# Antibody Fv substitutions against Dopa 4,5-dioxygenase

The target is Dopa 4,5-dioxygenase from Pezizomycotina: MSDPSLYTYPSPLEGYQNLPALPDERNDDGKSFKNPQTGVKSKAYSEFTSPIDNGVRGGFDVHIYFLQSDEGQTKFAKELWERIRREFPELRIYQPWDKPIGPHYTGMFEVNLFTPEQFGAFVPWLVINRGPLSALVHPNTGDDIRDHSQLATWMGEPLPVNLALLRRFLKSKA

The starting Fv, numbered sequentially along each chain: VH: EVQLVESGGGLVKPGGSLKLSCAASGFTVSDYWMSWVRQTPEKRLEWVAMIRSEDNKKYYPDSVKGRFTISRDNAKNTLYLQMSSLRSEDTAMYYCARISKDPSFDYWGQGTLVTVSS VL: DIQMTQSPASQSASLGESVTITCLASQTIWYDLAWYQQKPGKSPQLLIYAAENLADGVPSRFSGSGSGTKFSFKISSLQAEDFVSYYCQQSRRTPLTFGGGTKLEIK

The two are predicted to dock like this:
């Protein structure tokens, strides 16, 4: 399920073991650290990195949920959906579903993010503009269970996700 | 009015090369994912290439990977398929297609015939 | 790769009847399925996207349903122009794949 003990985690320093010591020097604020001047920015600025697949549905899915029996939430969700299409006409956005679909128990609509630029623009915008609605941000790595559990990020109150359904699909593939 | 017009098909011997073109009008080709889809003599539809608008990333099935290259010229609003090392099984009608945000192939050209024969 | 098994390969029917065409995916594609019509000598045309949504200008006698691995396409009250070929296509992951097609013939 989402139990962390079911996964193993490589060291964050895997591949970085034989590098020079980092500076201990602070910036002018006396608190933040100076970093090595490598002259090279991370590839993460320009592309989603491994293990993100970034295929047909992009590197990240954003699911925006609404309680479909609540007239006020439904109205807000449909207005937000229209606003996203007006603000970000370049983003891939799917129809609102006013019923459960796939592993999602409530009404929901989805946006796919294909680049770090899209992620960096849309995610903060949604934090501010989502109103009372919860949102799930998850990567696409090919491990659907982990993507919807250990690798998930929630805006607002987390909602249940049907991981049992995802497990059944994985079993049928095997 | 969205239109896609393919050209460049013809007869070629095995091992040969061809470059297909697809002139687009009624939309800006760089704003959409664009694709090539072929139809074999047995009437099977096979996807053969895709280029996405967000970052120009290109995708191919294993059957053509390394032999076919999709590209576009935004100034000419034109999509291309460079085909090399052609085989008899590449014989097909080649369609240029646009991919919608749904995603689906929402507009197709009329096709250009490629025949690979000795 | 995701295989799309479309059945039947051919179907005979009379004007005004209804027919149903089925596509099975070898693994879940959720709702990422489209249906296309192809008239003889013409390119395919989109009829249905996201399993159940009619493309603009498509008559309401066409409908789609399903999710996961099993999908259905129905034509109600068949018209003469409907006796052509139909294809399903999944867009969940590359390689994008099509069903084998169904030729609908008038009887």
């Amino acid at each position: 399920m989402s139990d962390p003990s079911l996964y193993t985690y490589p060291s964050p320093l895997e591949g970085y073991q034989n590098l020079p010591a980092l500076p201990d020097e602070r910036n002018d604020d006396g608190k933040s650290f100076k970093n090595p001047q490598t002259g090279v920015k991370s590839k993460a600025y320009s592309e989603f990195t491994s293990p993100i697949d970034n295929g047909v549905r992009g590197g990240f899915d954003v699911h925006i949920y609404f309680l479909q029996s609540d007239e006020g939430q439904t109205k807000f969700a449909k207005e937000l959906w229209e606003r996203i299409r007006r603000e970000f006409p370049e983003l891939r956005i799917y129809q609102p579903w006013d019923k459960p679909i796939g592993p999602h128990y409530t009404g929901m609509f989805e946006v796919n993010l294909f680049t770090p630029e899209q992620f960096g623009a849309f995610v903060p915008w949604l934090v501010i503009n989502r109103g009372p609605l919860s949102a799930l941000v998850h990567p696409n790595t090919g491990d659907d269970i982990r993507d919807h559990s250990q690798l998930a990020t929630w805006m607002g109150e987390p909602l249940p996700v049907n991981l049992a359904l995802l497990r059944r699909f994985l079993k049928s593939k095997a | 009015e969205v239109q896609l017009v393919e050209s460049g098909g013809g007869l070629v011997k095995p091992g040969g090369s061809l470059k297909l073109s697809c002139a687009a009008s009624g939309f800006t080709v760089s704003d959409y994912w664009m694709s090539w889809v072929r139809q074999t003599p047995e009437k099977r539809l096979e996807w053969v290439a895709m280029i996405r608008s967000e970052d120009n990333k290109k995708y191919y099935p294993d059957s053509v990977k390394g032999r076919f290259t999709i590209s576009r010229d935004n100034a000419k609003n034109t999509l291309y398929l460079q085909m090399s090392s052609l085989r008899s099984e590449d014989t097909a009608m080649y369609y240029c297609a646009r991919i919608s945000k749904d995603p689906s192939f929402d507009y197709w050209g009329q096709g250009t015939l490629v025949t690979v024969s000795s | 790769d995701i295989q799309m098994t479309q059945s039947p390969a051919s179907q005979s029917a009379s004007l005004g009847e209804s027919v149903t065409i089925t596509c099975l995916a070898s693994q879940t594609i959720w709702y990422d399925l489209a249906w296309y019509q192809q008239k003889p000598g013409k390119s395919p045309q989109l009829l249905i996207y996201a399993a159940e949504n009619l493309a603009d200008g498509v008559p309401s006698r066409f409908s789609g349903s399903g999710s996961g691995t099993k999908f259905s396409f129905k034509i109600s009250s068949l018209q003469a122009e409907d006796f052509v070929s139909y294809y399903c296509q999944q867009s969940r992951r590359t390689p994008l794949t099509f069903g084998g097609g169904t030729k609908l013939e008038i009887k």

All structures and binding effects here are computed, not measured.

## Heavy p.Lys101Ala, light p.Ala50Ser

In the model, this pair appears to compromise binding, so the starting design remains the incumbent. In CDR-H3, Lys101 hydrogen-bonds to the backbone of target Pro89; alanine cannot, and bonds through its own backbone to target Arg92 instead. Light Ser50 only grazes target Gln95 and Trp97. The lost lysine bond may explain the drop, but neither substitution is isolated.

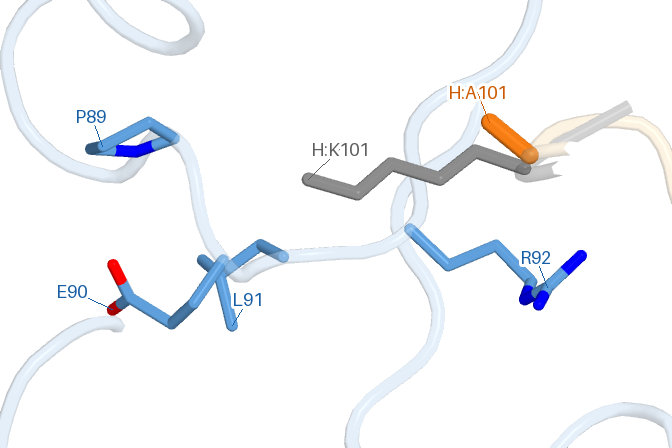
Heavy p.Lys101Ala near target Pro89 and Arg92, with the old side chain gray, the new one orange and target residues blue. Here and below, any dashes link polar atoms that lie close in one sampled model; the description keeps to bonds found in a majority of the models.

## Light p.Thr28Val, p.Ala50Ser, p.Leu96Lys

Introduced into the incumbent, these substitutions produce a predicted loss in binding. Val28 keeps threonine's contact with target Phe169, and Ser50 stays peripheral. In CDR-L3, Lys96 gives up leucine's faint contact with target Val56, a hydrophobic neighbor that may disfavor a charge. Despite new contacts elsewhere, heavy Trp33 also leaves Val56, and heavy Arg52 loses its bonds to the backbone of target Asn54 and Gly55.

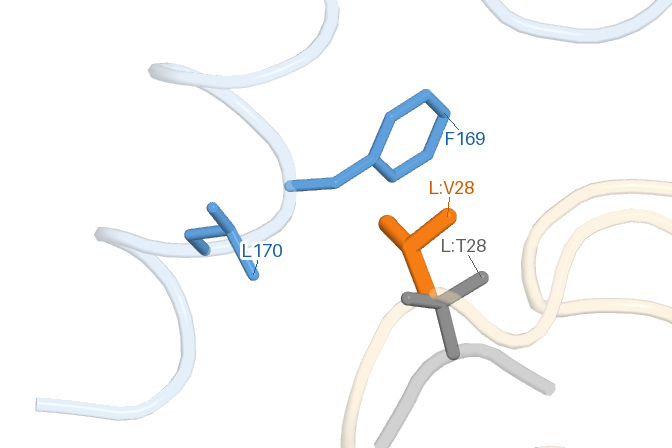
Light p.Thr28Val beside target Phe169 and Leu170.

## Heavy p.Arg52Tyr, light p.Ser91Leu

The computed verdict on this pair is strongly detrimental, and no reliable bound structure emerges. In the incumbent, CDR-H2 Arg52 hydrogen-bonds to target Asn54 and Gly55 and rests against target Phe114. Tyrosine probably cannot reproduce that network, though leucine might also crowd target Val56, which light Ser91 just reaches.

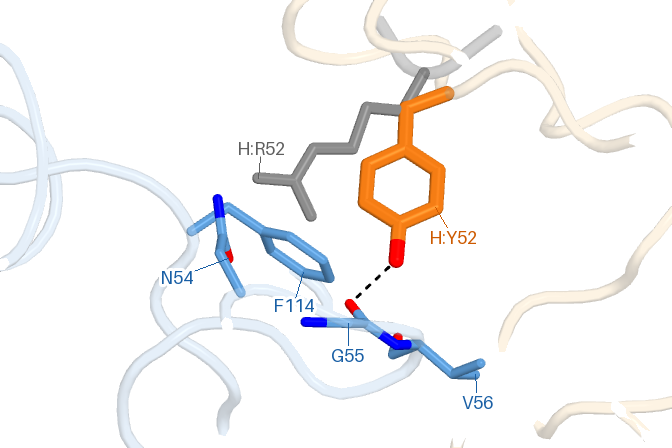
Heavy p.Arg52Tyr with target Asn54, Gly55, Val56 and Phe114.

## Light p.Glu52Asp

Taken on its own, p.Glu52Asp is predicted to disfavor binding. This CDR-L2 glutamate lies against target Trp97, whereas aspartate makes no lasting contact. The charge is unchanged, so the shorter reach is the likely cost.

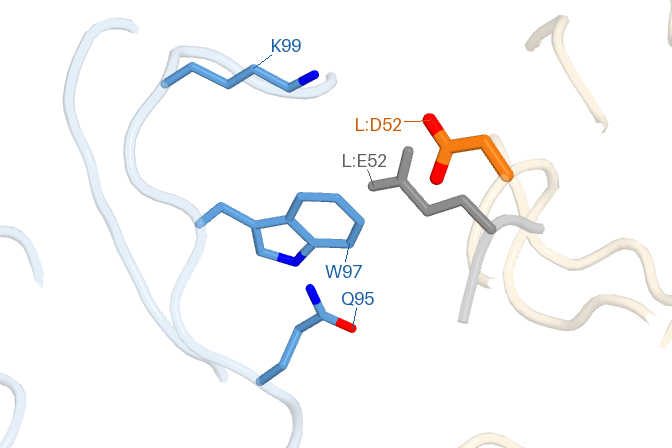
Light p.Glu52Asp near target Gln95, Trp97 and Lys99.

## Heavy p.Tyr59Gln, light p.Thr94Tyr

Where both substitutions are made, predicted affinity is preserved, and the incumbent stays. Heavy Gln59 loses tyrosine's hydrogen bond to the backbone of target Asn54. Light Tyr94 covers target Gly55 and Val56, where threonine only skimmed Val56. The changes may cancel, or each may matter little.

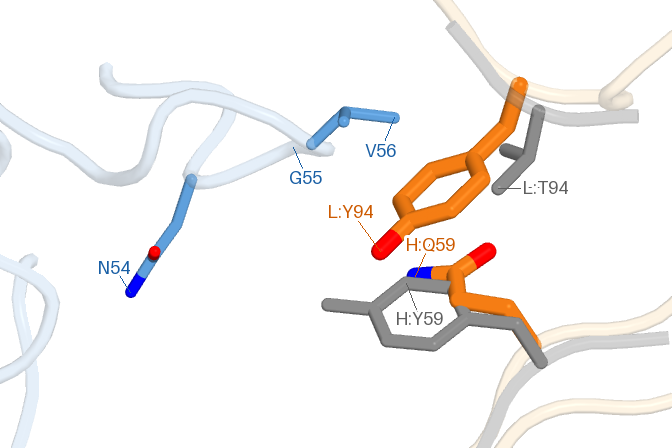
Light p.Thr94Tyr and heavy p.Tyr59Gln around target Asn54, Gly55 and Val56.

## Light p.Ala50Thr

The design bearing p.Ala50Thr is expected to stick about as well as the incumbent, and is not kept. Alanine brushes target Gln95, and threonine adds only a glancing contact with target Trp97, apparently too little to matter.

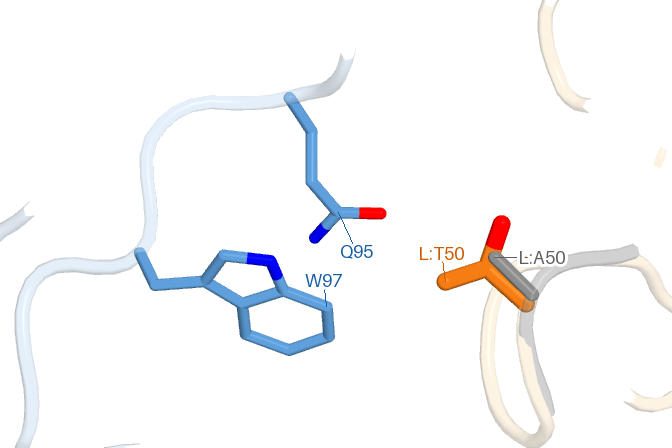
Light p.Ala50Thr beside target Gln95 and Trp97.

## Heavy p.Trp33Leu, p.Glu54Leu, p.Lys101Asn

In the model, these substitutions appear to compromise binding severely, leaving no dependable binding geometry. In the incumbent, CDR-H1 Trp33 spans target Val56, Arg92 and Phe114, Glu54 also meets Phe114, and Lys101 bonds to target Pro89. Leucine probably cannot fill the indole's space, but any of the three could contribute.

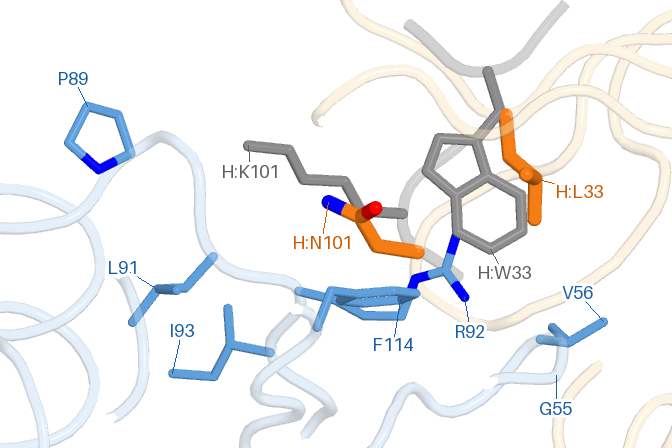
Heavy p.Lys101Asn and p.Trp33Leu with target Val56, Pro89, Arg92 and Phe114.

## Heavy p.Tyr59Phe

Introduced into the incumbent, p.Tyr59Phe produces a predicted gain in binding and is carried forward. Removing this CDR-H2 hydroxyl ends the hydrogen bond to the backbone of target Asn54, leaving only a faint contact. The bond is evidently dispensable, but the contacts do not explain the gain.

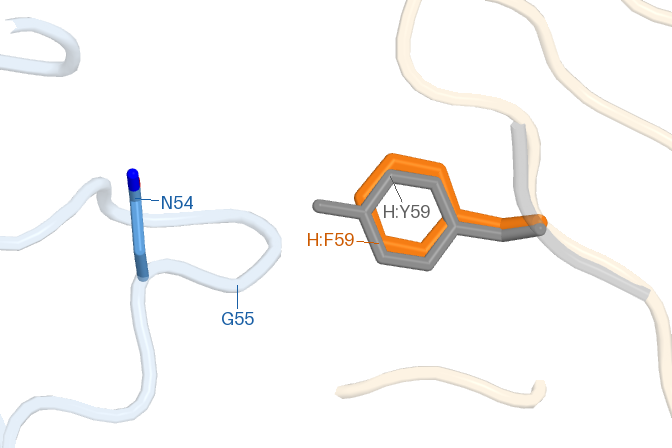
Heavy p.Tyr59Phe beside target Asn54 and Gly55.

## Heavy p.Asp55Ser, light p.Thr28Tyr, p.Asn53Ser

The computed verdict on this design is detrimental. In CDR-L1, Tyr28 extends threonine's contact with target Phe169 to Leu165 and Leu166. Light Ser53 keeps the bond to target Gln95, while heavy Ser55 drops weak contacts with target Phe114 and Thr115. Heavy Arg52 loses its bonds to target Asn54, and light Gln27 leaves target Lys173, which may outweigh the added packing.

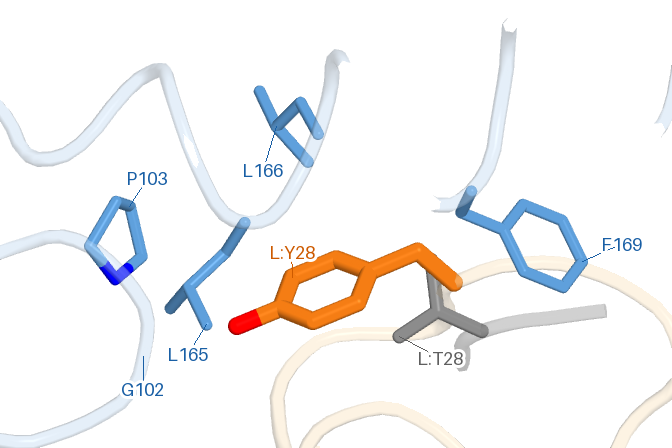
Light p.Thr28Tyr with target Leu165, Leu166 and Phe169.

## Heavy p.Trp33Ser, light p.Asp32Gly, p.Leu96Met

Taken together, these substitutions are predicted to disfavor binding strongly. Heavy Ser33 retains only a trace of tryptophan's contact with target Arg92, and light Gly32 forfeits a salt bridge to target Arg57. Light Met96 and heavy Met50 settle against target Val56, and heavy Glu54 pairs with target Arg92, apparently without making up for the missing ring and charge.

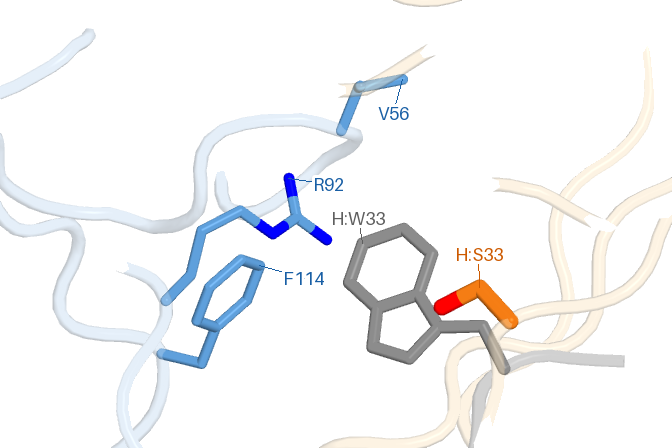
Heavy p.Trp33Ser with target Val56, Arg92 and Phe114.

## Light p.Trp30Phe, p.Ser91Thr

Where this pair is introduced, modelled affinity holds steady, and the incumbent stays. In CDR-L1, Phe30 loses tryptophan's contacts with target Gly102 and Pro103 but keeps the helical Leu166 and Phe169, suggesting that a smaller ring suffices. Thr91, like serine, just reaches target Val56.

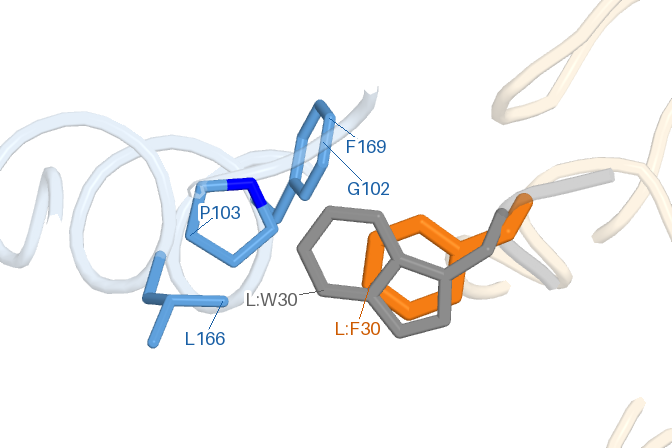
Light p.Trp30Phe with target Gly102, Pro103, Leu166 and Phe169.

## Heavy p.Asp31Asn

The design bearing p.Asp31Asn is expected to stick worse than the incumbent. Neither side chain at this CDR-H1 position contacts the target consistently. Light Arg92 loses its packing against target Arg57, but the contacts offer no clear explanation.

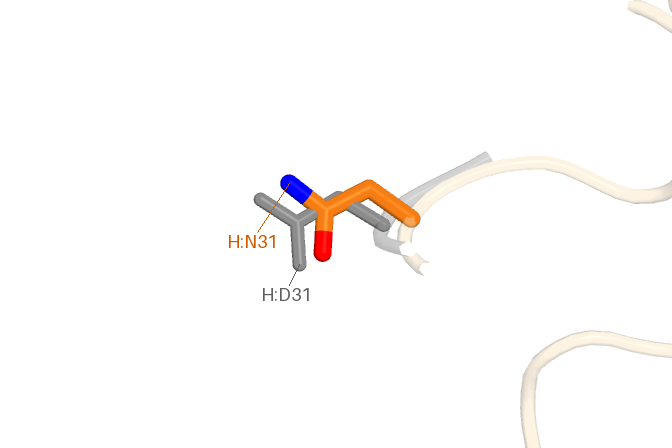
Heavy p.Asp31Asn, with no target residue close enough to draw.

## Heavy p.Asp31Asn, p.Glu54Gly, light p.Asn53Tyr

In the model, these substitutions appear to boost binding, and all three join the incumbent. The Fv shifts on the target, bringing heavy Asn31 against target Pro89. Heavy Gly54 gives up glutamate's contact with target Phe114 and sits near target Glu90, where shedding a negative charge may help. Light Tyr53 trades a bond to target Gln95 for packing against Trp97 and Lys99.

Heavy Arg52 exchanges its bonds to target Asn54 for a salt bridge with target Asp53, and heavy Ser53 bonds to the backbone of target Glu90. Since p.Asp31Asn alone fares worse, the gain presumably depends on one or both of its companions.

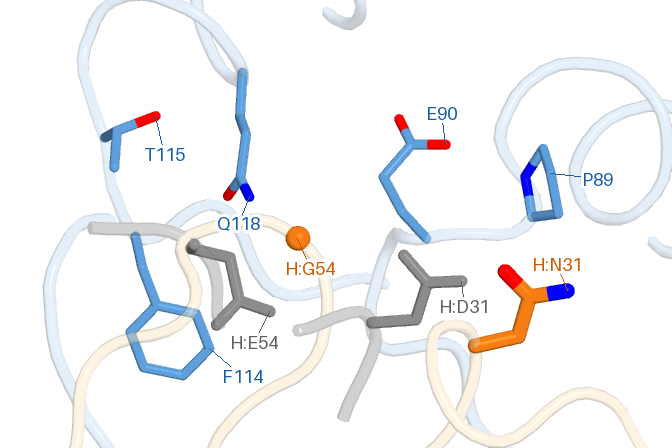
Heavy p.Glu54Gly and p.Asp31Asn near target Pro89, Glu90, Phe114 and Gln118.

## Heavy p.Arg52Leu, p.Phe59Ser, light p.Trp30Gln

Introduced into the incumbent, these substitutions produce a large predicted loss in binding, with no trustworthy placement of the Fv. They remove Arg52's salt bridge to target Asp53, Phe59's ring against target Asp53 and Gly55, and Trp30's ring against target Asp144, Leu166 and Phe169. Their separate costs are unknown.

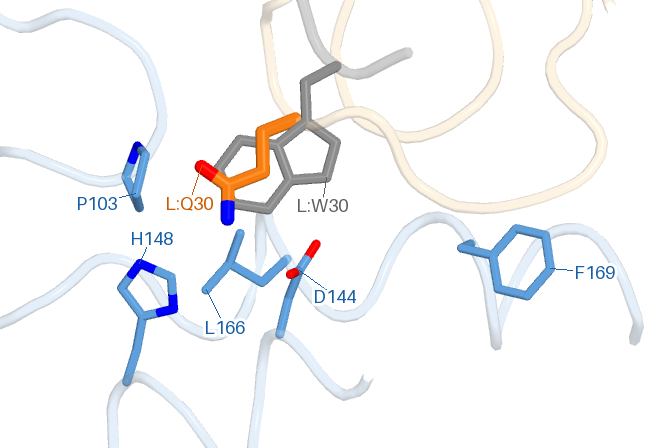
Light p.Trp30Gln with target Asp144, Leu166 and Phe169.

## Heavy p.Asp55Tyr, p.Asp102Leu, light p.Tyr49Phe

The computed verdict here is strongly detrimental. Heavy Tyr55 keeps contact with target Thr115 and adds a bond to target Glu117, while heavy Leu102 rests on target Tyr94, which aspartate only grazed. In the light framework, Phe49 loses tyrosine's hydrogen bond to target Gln95 and its packing against Trp97. That loss is a plausible cause, though not an isolated one.

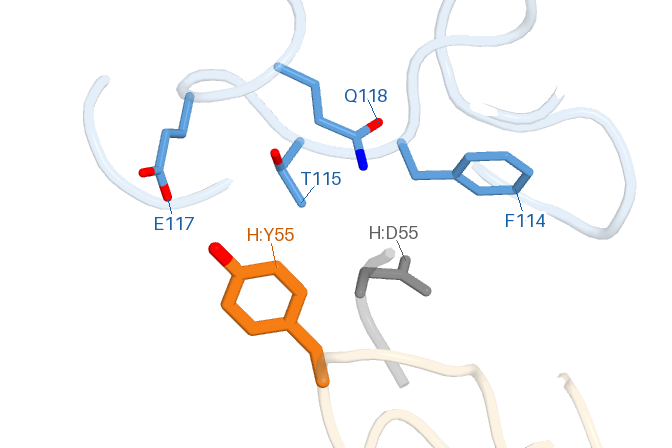
Heavy p.Asp55Tyr with target Phe114, Thr115 and Glu117.

## Heavy p.Asp55Glu, p.Ile99Asp

Taken together, these substitutions are predicted to favor binding, and both are carried forward. In CDR-H3, Asp99 forms a salt bridge with target Arg92, which isoleucine hardly reached. In CDR-H2, Glu55 keeps contact with target Thr115 without aspartate's close approach to the like-charged target Asp53. Both plausibly improve the charge match.

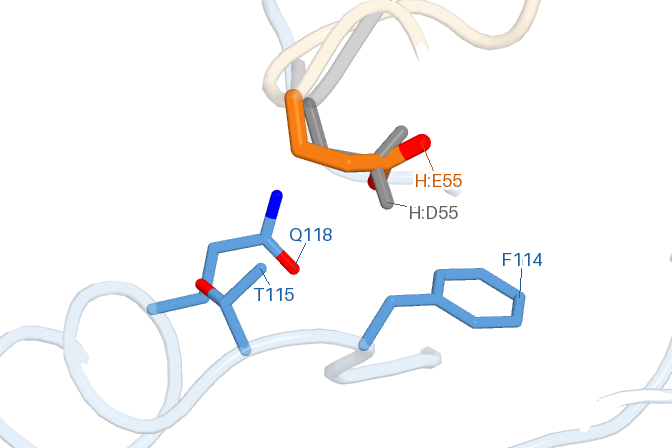
Heavy p.Asp55Glu near target Phe114, Thr115 and Gln118.

## Heavy p.Phe59Arg, p.Pro103Ile, light p.Tyr49Phe

Where these substitutions are made, predicted affinity falls steeply, and the bound arrangement becomes uncertain. In the incumbent, Phe59 covers target Asp53 and Gly55, CDR-H3 Pro103 meets target Tyr94, and Tyr49 bonds to target Gln95. Losing proline may loosen the loop, and losing the tyrosine hydroxyl again accompanies a large drop.

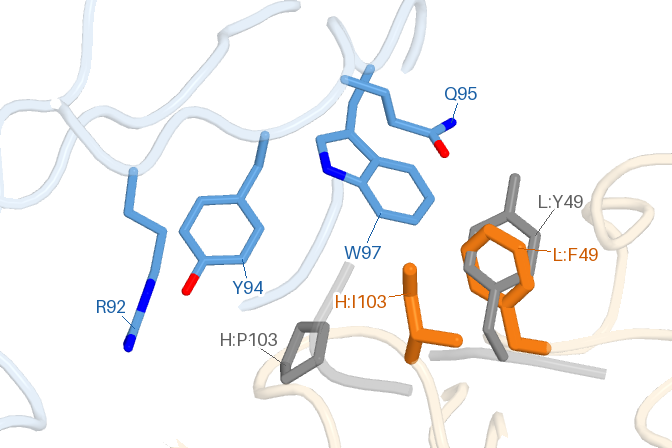
Light p.Tyr49Phe and heavy p.Pro103Ile with target Tyr94, Gln95 and Trp97.

## Resulting sequence

The overall best design carries heavy p.Asp31Asn, p.Glu54Gly, p.Asp55Glu, p.Tyr59Phe and p.Ile99Asp, plus light p.Asn53Tyr. It is predicted to bind far better than the start, with a confidently modelled interface.

Its sequence: VH: EVQLVESGGGLVKPGGSLKLSCAASGFTVSNYWMSWVRQTPEKRLEWVAMIRSGENKKFYPDSVKGRFTISRDNAKNTLYLQMSSLRSEDTAMYYCARDSKDPSFDYWGQGTLVTVSS VL: DIQMTQSPASQSASLGESVTITCLASQTIWYDLAWYQQKPGKSPQLLIYAAEYLADGVPSRFSGSGSGTKFSFKISSLQAEDFVSYYCQQSRRTPLTFGGGTKLEIK

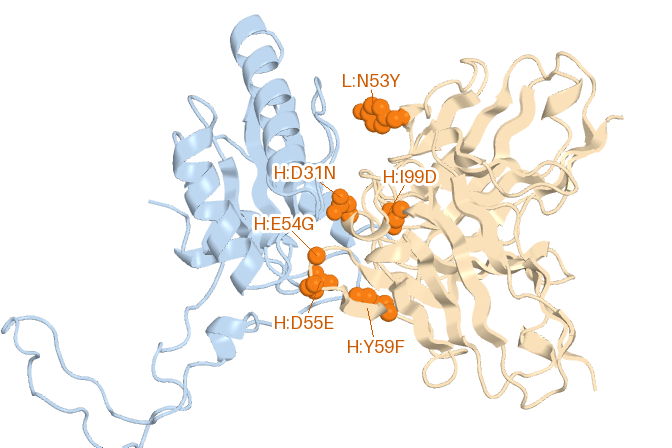
The whole final complex, with the target pale blue, the binder pale orange and side chains that differ from the start as orange spheres.

## What this target wants from a binder

On the heavy chain, the predictions favor a large aromatic at 33 against target Val56, Arg92 and Phe114, and an acid at 99 to pair with that arginine. For the target's Asp53–Gly55 loop, they favor arginine at heavy 52 and phenylalanine at heavy 59, with glutamate at heavy 55 keeping clear of Asp53. Glycine at heavy 54 may suit the region near target Glu90.

On the light chain, they favor an aromatic at 30 against target Leu166 and Phe169, and tyrosines at 49 and 53 along target Gln95, Trp97 and Lys99.

They argue against shrinking heavy Trp33, replacing heavy Arg52 or removing the hydroxyl of light Tyr49, although each is tested only in combination. Shortening light Glu52 is unfavorable in the starting design. Added packing offers no assurance of a predicted gain when established contacts are lost elsewhere.